The starting design is an 86-residue minibinder that lays its second and third helices against a bacterial ubiquitin-like domain-containing protein.

Target sequence: MPKVELFLQVEGRRRIDLIEIDADAPVREILKLAAIPEHIKEAGLVFEVDGERPLDHEARLCDAGVGHRHRVHVHRCHQVDVSLHFNDITEKMHFPPSATVERVKRRFVEKIRMSHVDATEHALQLCGTDDRPEPDNHIGAFVSGCCSLCFDLVPIKRVEG

Starting binder: GVDFIYALLKELASANPNDREDIKFLRSILWYYARLLARAVERGEIDDKEADRRKDEAFEIYYYAKYRYLHKNPDDLDDADDDRRQ

This is the structural model for those sequences.
Amino acid sequence: MPKVELFLQVEGRRRIDLIEIDADAPVREILKLAAIPEHIKEAGLVFEVDGERPLDHEARLCDAGVGHRHRVHVHRCHQVDVSLHFNDITEKMHFPPSATVERVKRRFVEKIRMSHVDATEHALQLCGTDDRPEPDNHIGAFVSGCCSLCFDLVPIKRVEG
Amino acid sequence: GVDFIYALLKELASANPNDREDIKFLRSILWYYARLLARAVERGEIDDKEADRRKDEAFEIYYYAKYRYLHKNPDDLDDADDDRRQ
Repeated sequence: MPKVELFLQVEGRRRIDLIEIDADAPVREILKLAAIPEHIKEAGLVFEVDGERPLDHEARLCDAGVGHRHRVHVHRCHQVDVSLHFNDITEKMHFPPSATVERVKRRFVEKIRMSHVDATEHALQLCGTDDRPEPDNHIGAFVSGCCSLCFDLVPIKRVEG
Repeated sequence: GVDFIYALLKELASANPNDREDIKFLRSILWYYARLLARAVERGEIDDKEADRRKDEAFEIYYYAKYRYLHKNPDDLDDADDDRRQ
């Protein structure tokens, strides 16, 4: 069975690691990688990007649908409680830690009925900061321990269209 | 149009970005492409599902190039704060 290349992002870290693993390896082999901190190896769950549920640790990667160049996320939370703010609107929504910032934004803008063009003119910003994570990050990159997160939806100053 | 910008993105991503400015340029092209798709939706030229599909395809091309660059250059960690600290 050939090797597959995967992009790995781990709980609490923005770093994206490129890993290589046998396509027939069980999912739990991802937790053994050097890139995984020791305290996460024991209790970590493996998700595919935007996956609603963690992968079965005993499933082979090929059987779980994890293929070449797929994105995977390792996190101890099953679910993250996300507070989302826009003007005077506040929504509380639930996402797996594997949900991308783009997925969270898409769900929020749909809920508040923002137009598609207006949505391209806004970004999610971590509450209380000037930090606007890139859309490809799993939200679990910004969460460790508490399984909760807060975003403001804010205008993008430099983008016209 | 949109097909031309997508083809440009593919070509530049495949040319192996050499530094952070190459990555920033690819990002600018991706952003421009995403806005062109959004405008096409508003004009009724494509529907939301098609726009999302095309955007997802373009993001994967960009992110693959970015991740390979950052793997080889870990001191240039992708951080939105770094990009905003111009």

Binder helix 2 rests on the target's His116, Val117 and Ile156. Helix 3 runs from the target's charged Glu102 and Arg106, past acidic Glu134 and Asp136, to a hydrophobic patch around Phe7 and Leu18.

All structures and binding effects here are computed, reflecting a prediction model's judgment of the interface rather than measurements. Each step mutates the baseline, the best binder so far.

## Step 1: Lys66 and Tyr67

Problem: What happens on changing Lys66 to Leu and Tyr67 to Trp in helix 3?

Solution: Predicted affinity decreases, so the baseline stays. Lys66 formed salt bridges with target Glu134 and Asp136, while Tyr67 lay against Phe7 and Ile16 and hydrogen-bonded to Asp136. The variant cannot be placed reliably, plausibly because those acids lose their partners.

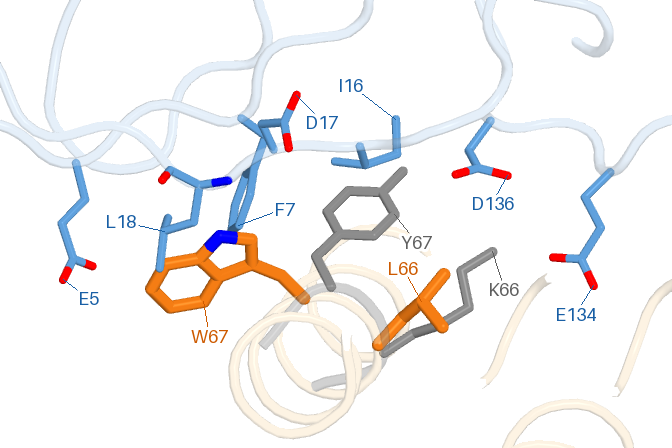
Tyr67 to Trp and Lys66 to Leu overlaid on the earlier pose, with old side chains gray, new ones orange, and target residues including Phe7, Glu134 and Asp136 blue. Dashes in these pictures mark polar contacts in a single prediction; only those that persist from model to model count as bonds in the text.

## Step 2: Tyr62, Leu77 and Arg85

Problem: How do Tyr62 to His in helix 3, and Leu77 to Pro and Arg85 to Tyr in the tail, fare?

Solution: The modelled interface improves, and all three are kept. His62 and Pro77 give up contacts with target Glu134 and Arg15, while Tyr85 grazes Arg132. The binder shifts, and its Arg35 hydrogen-bonds to target Thr120. These contacts do not clearly explain the gain.

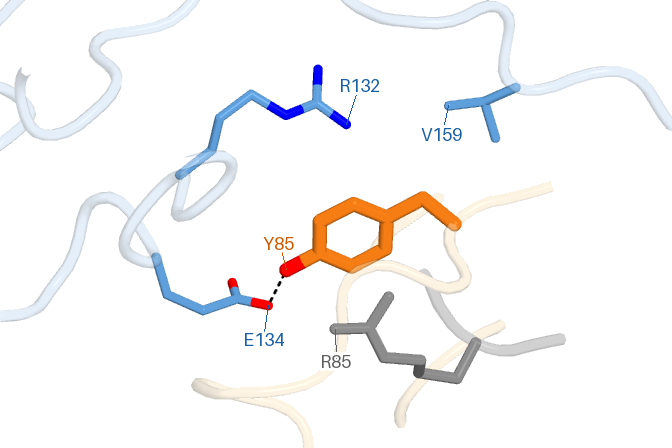
Arg85 to Tyr near target Arg132 and Glu134, with the old binder overlaid on the new pose.

## Step 3: Asp48 and Lys66

Problem: What about Asp48 to Tyr with Lys66 to Glu, both in helix 3?

Solution: Predicted affinity decreases sharply, and both are dropped. Asp48 hydrogen-bonded to target His116, and Lys66 paired with target Asp136. No dependable pose emerges, but glutamate facing that aspartate would probably be repelled.

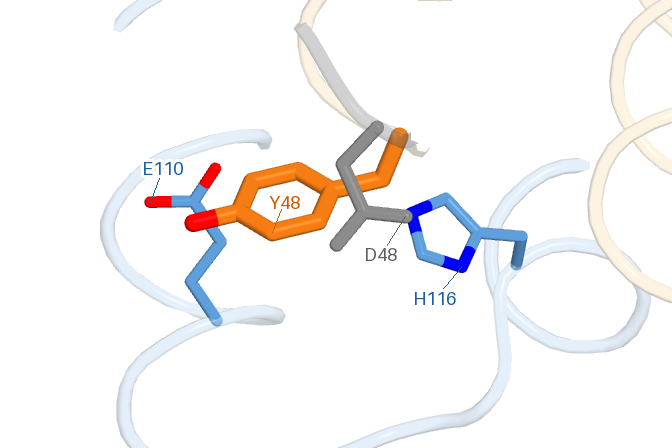
Asp48 to Tyr overlaid on the earlier pose, near target Glu110 and His116.

## Step 4: Glu42, Asp52 and Phe59

Problem: What follows from Glu42 to Asp in helix 2, plus Asp52 to Gln and Phe59 to Val in helix 3?

Solution: The modelled interaction gets weaker, and the baseline holds. Asp42 gains hydrogen bonds to target His116 and Val117, but small Val59 no longer reaches target Glu102. In the shifted pose, target Arg106 loses its salt bridges to binder positions 52 and 56, which may outweigh the gains.

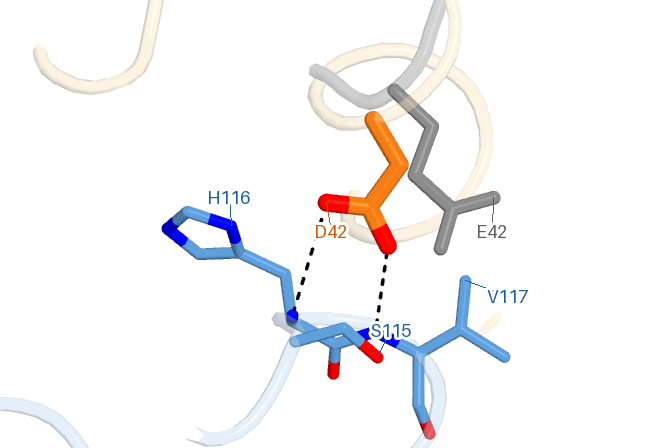
Glu42 to Asp beside target Ser115, His116 and Val117.

## Step 5: Glu42 and Lys55

Problem: Does removing two charges, Glu42 to Ala and Lys55 to Met, help or hurt?

Solution: It is expected to hurt, so neither is kept. Glu42 leaned on target Val117, and Lys55 paired with target Glu102 despite nearby Arg106. Methionine would remove both attraction and repulsion, but an uncertain pose leaves the cause open.

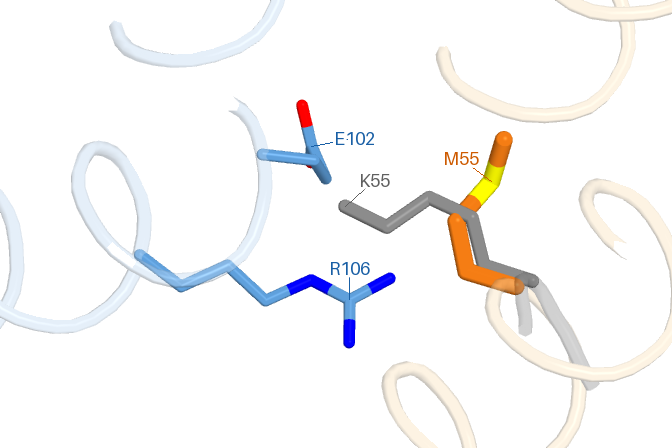
Lys55 to Met near target Glu102 and Arg106.

## Step 6: Tyr63 and His71

Problem: What if helix 3 gets smaller side chains, Tyr63 to Ala and His71 to Asn?

Solution: Predicted affinity increases, giving a new baseline. Ala63 still touches target Arg71, and binder Asn71 still meets target Leu18. As the binder moves, Tyr67 gains a hydrogen bond to target Arg71, though Lys55 loses its salt bridge. Less bulk may let the helix settle differently.

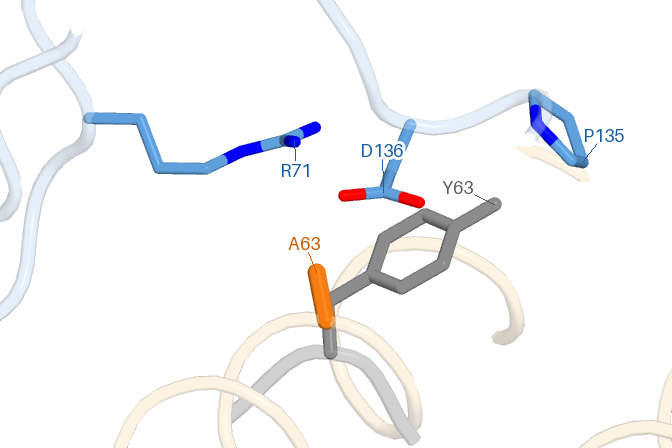
Tyr63 to Ala beside target Arg71, Pro135 and Asp136.

## Step 7: Ala34, Tyr67 and Tyr85

Problem: How does the design respond to Ala34 to Glu, Tyr67 to Trp and Tyr85 to Phe?

Solution: The modelled interface deteriorates badly, and the set is discarded. Ala34 only brushed target Thr120 and Tyr85 had no lasting partner, whereas Tyr67 hydrogen-bonded to target Arg71 and Asp136. Bulkier tryptophan, lacking the hydroxyl, is a likely culprit, though no reliable pose confirms it.

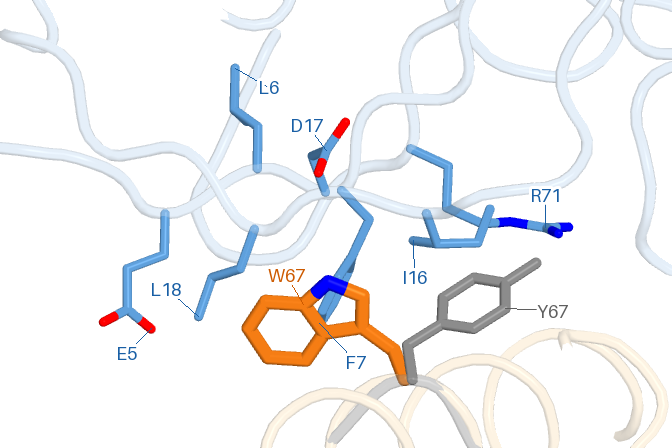
Tyr67 to Trp overlaid on the earlier pose, among target Phe7, Ile16, Leu18 and Arg71.

## Step 8: Asp56, Phe59 and Arg68

Problem: What do Asp56 to Gln, Phe59 to Arg and Arg68 to Phe do in helix 3?

Solution: They are predicted to diminish binding greatly and are dropped. Asp56 bridged target Arg103 and Arg106, and Phe59 covered target Glu102 and Pro135. The new placement is uncertain, but removing an acid and adding a positive charge near those arginines seems unfavorable.

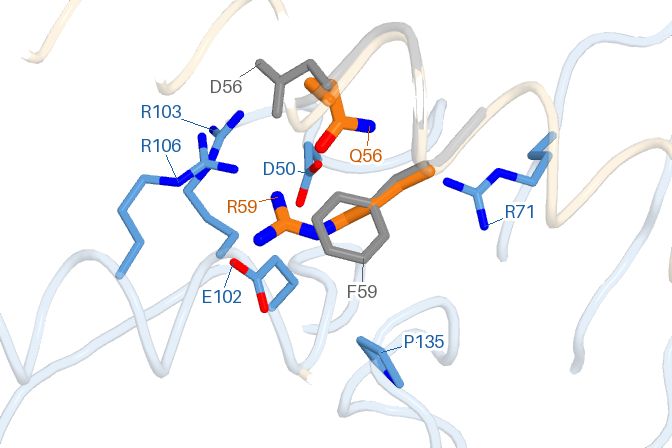
Phe59 to Arg and Asp56 to Gln overlaid on the earlier pose, near target Glu102, Arg103 and Arg106.

## Step 9: Ala38, Lys66 and Arg84

Problem: Where do Ala38 to Asp, Lys66 to Arg and Arg84 to Asn lead?

Solution: The modelled interaction gets far weaker, leaving the baseline unchanged. Ala38 nestled against target His116 and Val117, Lys66 bridged Glu134 and Asp136, and Arg84 made little contact. Aspartate may fit poorly, or arginine may disturb the bridges; without a trustworthy pose, both remain guesses.

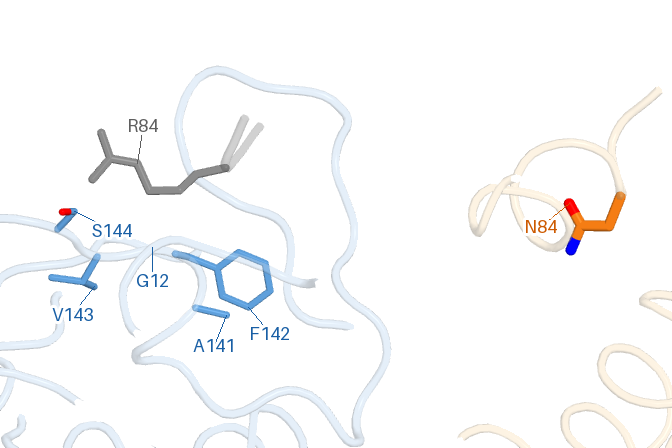
Arg84 to Asn overlaid on the earlier pose, with target Gly12, Phe142 and Val143.

## Step 10: Trp31, Lys55 and Arg84

Problem: What is the effect of Trp31 to Tyr, Lys55 to Thr and Arg84 to Gln?

Solution: Predicted affinity decreases, and none carries forward. In helix 2, Trp31 covered target Ile156, whereas Tyr31 merely skims Pro135. Thr55 and Gln84 make only light contacts, and binder Asp52 nears like-charged target Glu110. Lost hydrophobic packing is one plausible cause.

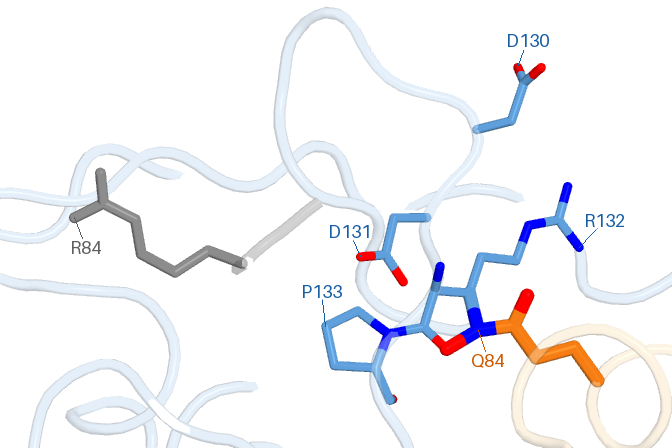
Arg84 to Gln near target Asp131 and Arg132, with the old binder overlaid on the new pose.

## Step 11: Asp56, Phe59 and Arg68

Problem: How about Asp56 to Glu, Phe59 to Leu and Arg68 to Gln?

Solution: This set is expected to hurt severely and is discarded. Asp56 held two target arginines, Phe59 met target Glu102 and Pro135, and Arg68 grazed Phe7. Charge at 56 and hydrophobicity at 59 survive, yet no convincing pose does, suggesting that length and shape matter too.

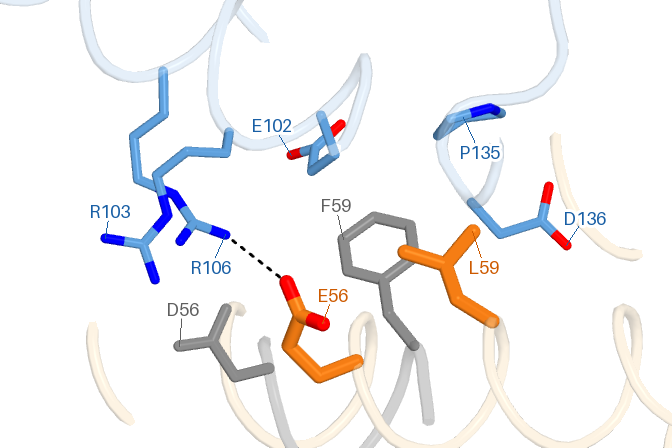
Phe59 to Leu and Asp56 to Glu near target Glu102, Arg103, Arg106 and Pro135.

## Step 12: Glu60 and Arg68

Problem: What comes of Glu60 to Asp and Arg68 to Tyr in helix 3?

Solution: The pair is predicted to boost binding and joins the baseline. Asp60 preserves the salt bridge to target Arg71. Where Arg68 hardly reached, Tyr68 lies against target Phe7 and Leu18 and hydrogen-bonds to Glu5 and Arg69. Binder Asn71 gains hydrogen bonds to the target backbone, while Tyr64 releases Arg69. Tyrosine's ring and hydroxyl appear to suit this polar-rimmed hydrophobic patch.

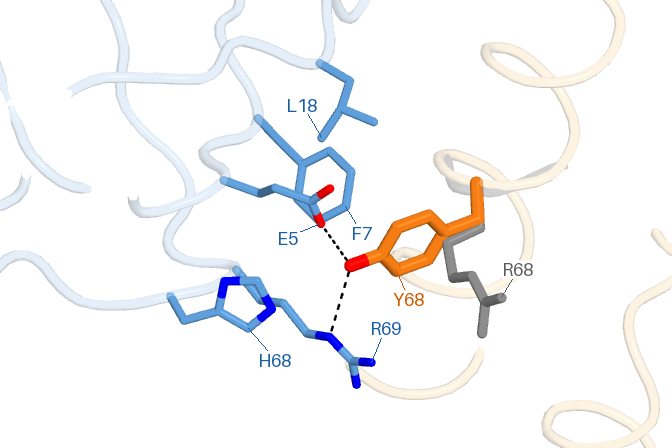
Arg68 to Tyr among target Glu5, Phe7, Leu18 and Arg69.

## Step 13: Tyr32, Asp81 and Asp82

Problem: What do three amides, Tyr32 to Gln, Asp81 to Gln and Asp82 to Asn, bring?

Solution: Predicted affinity is essentially unchanged, so the baseline stays. Position 32 has no steady partner either way, and the tail positions at most brush target Arg13, Arg14 and Arg15, probably too lightly to matter.

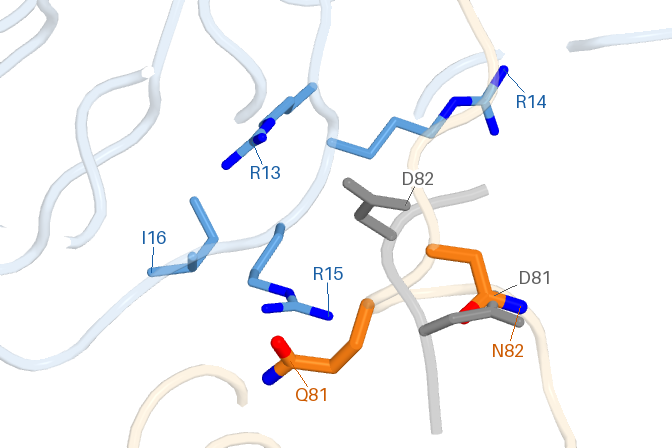
Asp81 to Gln and Asp82 to Asn near target Arg13, Arg14 and Arg15.

## Step 14: Arg39, Phe59 and Asp82

Problem: What happens with Arg39 to Glu, Phe59 to Ile and Asp82 to Asn?

Solution: The modelled interaction gets stronger, and all three are adopted. Ile59 meets target Glu102 and Asp136 rather than Glu102 and Pro135, while Glu39 and Asn82 make little or no contact. The pose adjusts, restoring binder Lys55's salt bridge to Glu102 and bringing Arg35 against target Val117. That reseating may explain the gain.

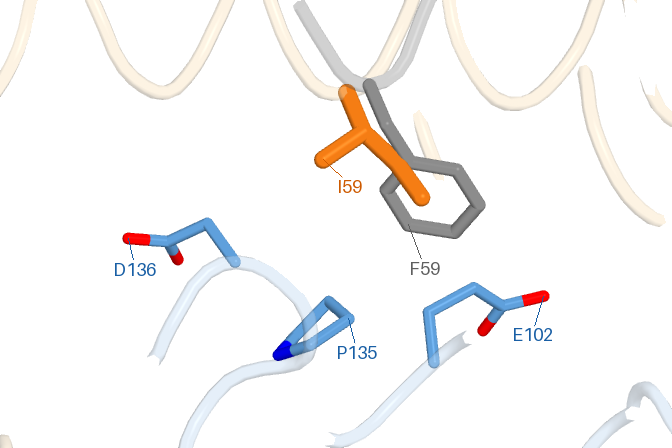
Phe59 to Ile beside target Glu102, Pro135 and Asp136.

## Step 15: Asp48 and Arg84

Problem: How do Asp48 to Lys and Arg84 to Gln play out?

Solution: Modelled binding holds about level, and neither is kept. Lys48 retains contact with target His116 and pairs with Glu110, but approaches positive Arg106. Gln84 trades a salt bridge with target Asp130 for hydrogen bonds to the backbone of Arg132 and Glu134. The changes seem to cancel.

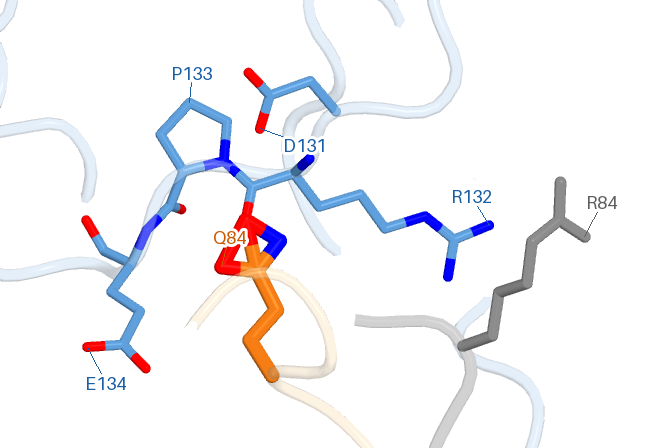
Arg84 to Gln near target Arg132 and Glu134, with the old binder overlaid on the new pose.

## Step 16: Arg27, Tyr68 and Asp78

Problem: What results from Arg27 to Lys, Tyr68 to Lys and Asp78 to Asn?

Solution: Predicted affinity decreases steeply, so the baseline stands. Arg27 paired with target Glu134, Tyr68 covered the target's Phe7 patch, and Asp78 had no regular partner. The variant has no clear placement, perhaps because lysine cannot replace tyrosine's ring and hydroxyl.

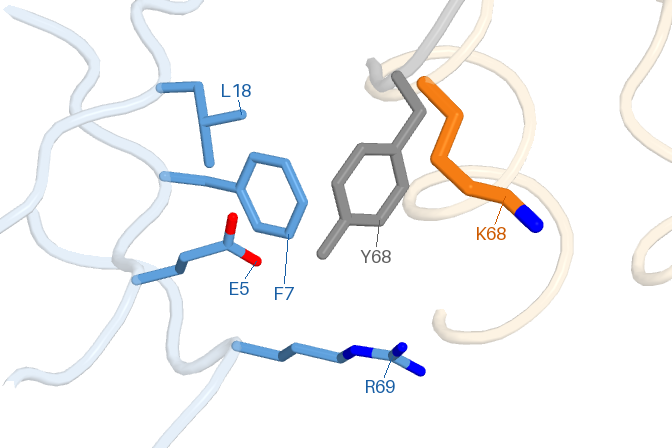
Tyr68 to Lys overlaid on the earlier pose, near target Glu5, Phe7, Leu18 and Arg69.

## Step 17: Ala38, Asp83 and Arg84

Problem: What if we combine Ala38 to Lys, Asp83 to Leu and Arg84 to Lys?

Solution: The modelled interface deteriorates greatly, and all three are dropped. Lys38 pairs with target Glu121, but binder Arg35 loses that partner and Trp31 leaves target Ile156. Leu83 makes only glancing contact, and position 84 loses target Asp130. A long side chain at 38 may unseat helix 2.

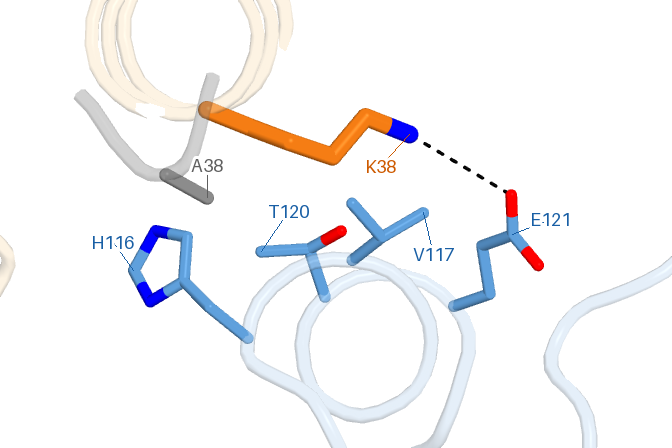
Ala38 to Lys among target His116, Val117, Thr120 and Glu121.

## Step 18: Arg35 and Tyr68

Problem: How do Arg35 to Glu and Tyr68 to Trp fare?

Solution: They are predicted to diminish binding sharply, and neither is retained. Arg35 paired with target Glu121, which glutamate would likely repel. Tryptophan lacks the hydroxyl of Tyr68, which hydrogen-bonded to target Glu5 and Arg69. No reliable pose results, and either mutation could be responsible.

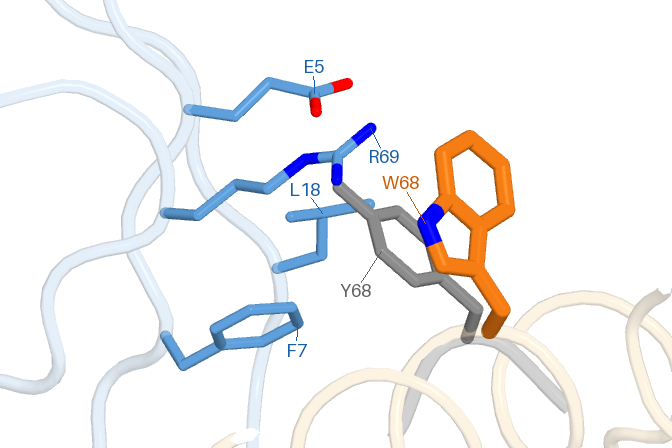
Tyr68 to Trp overlaid on the earlier pose, near target Glu5, Phe7, Leu18 and Arg69.

## What this target wants

The best design carries the mutations from steps 2, 6, 12 and 14. Its interface is confidently modelled, and its predicted binding is far better than the starting design's.

Final binder: GVDFIYALLKELASANPNDREDIKFLRSILWYYARLLAEAVERGEIDDKEADRRKDEAIDIHAYAKYYYLNKNPDDPDDADNDRYQ

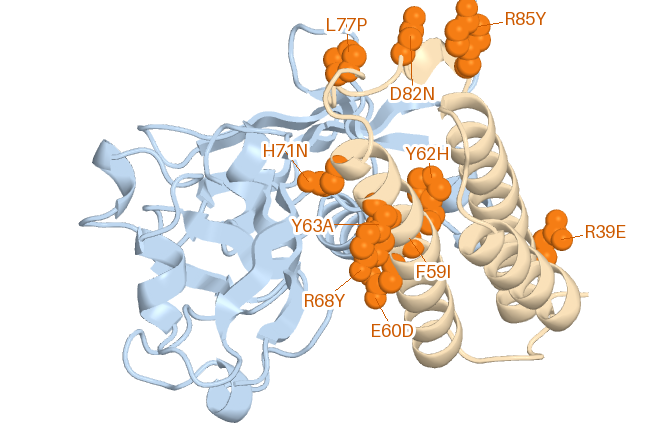
The final complex, with the target pale blue, the binder pale orange and side chains that differ from the start as orange spheres.

Because mutations came in groups, preferences at single positions are inferences. On helix 2, the predictions favor arginines at 27 and 35 for target Glu134 and Glu121, a broad Trp31 over Ile156, and a small Ala38 against His116 and Val117.

On helix 3, they favor aspartates at 52, 56 and 60 facing target Arg106, Arg103 and Arg71, and lysines at 55 and 66 facing Glu102, Glu134 and Asp136. Binder Ile59 and Ala63 fit compactly among these charges. Tyrosines at 67 and 68 supply both packing and hydrogen bonds around target Phe7, while binder Asn71 holds the neighboring target backbone.

The predictions argue against reversing or removing those paired charges, putting bulk or charge at 38, and replacing either tyrosine, even with tryptophan.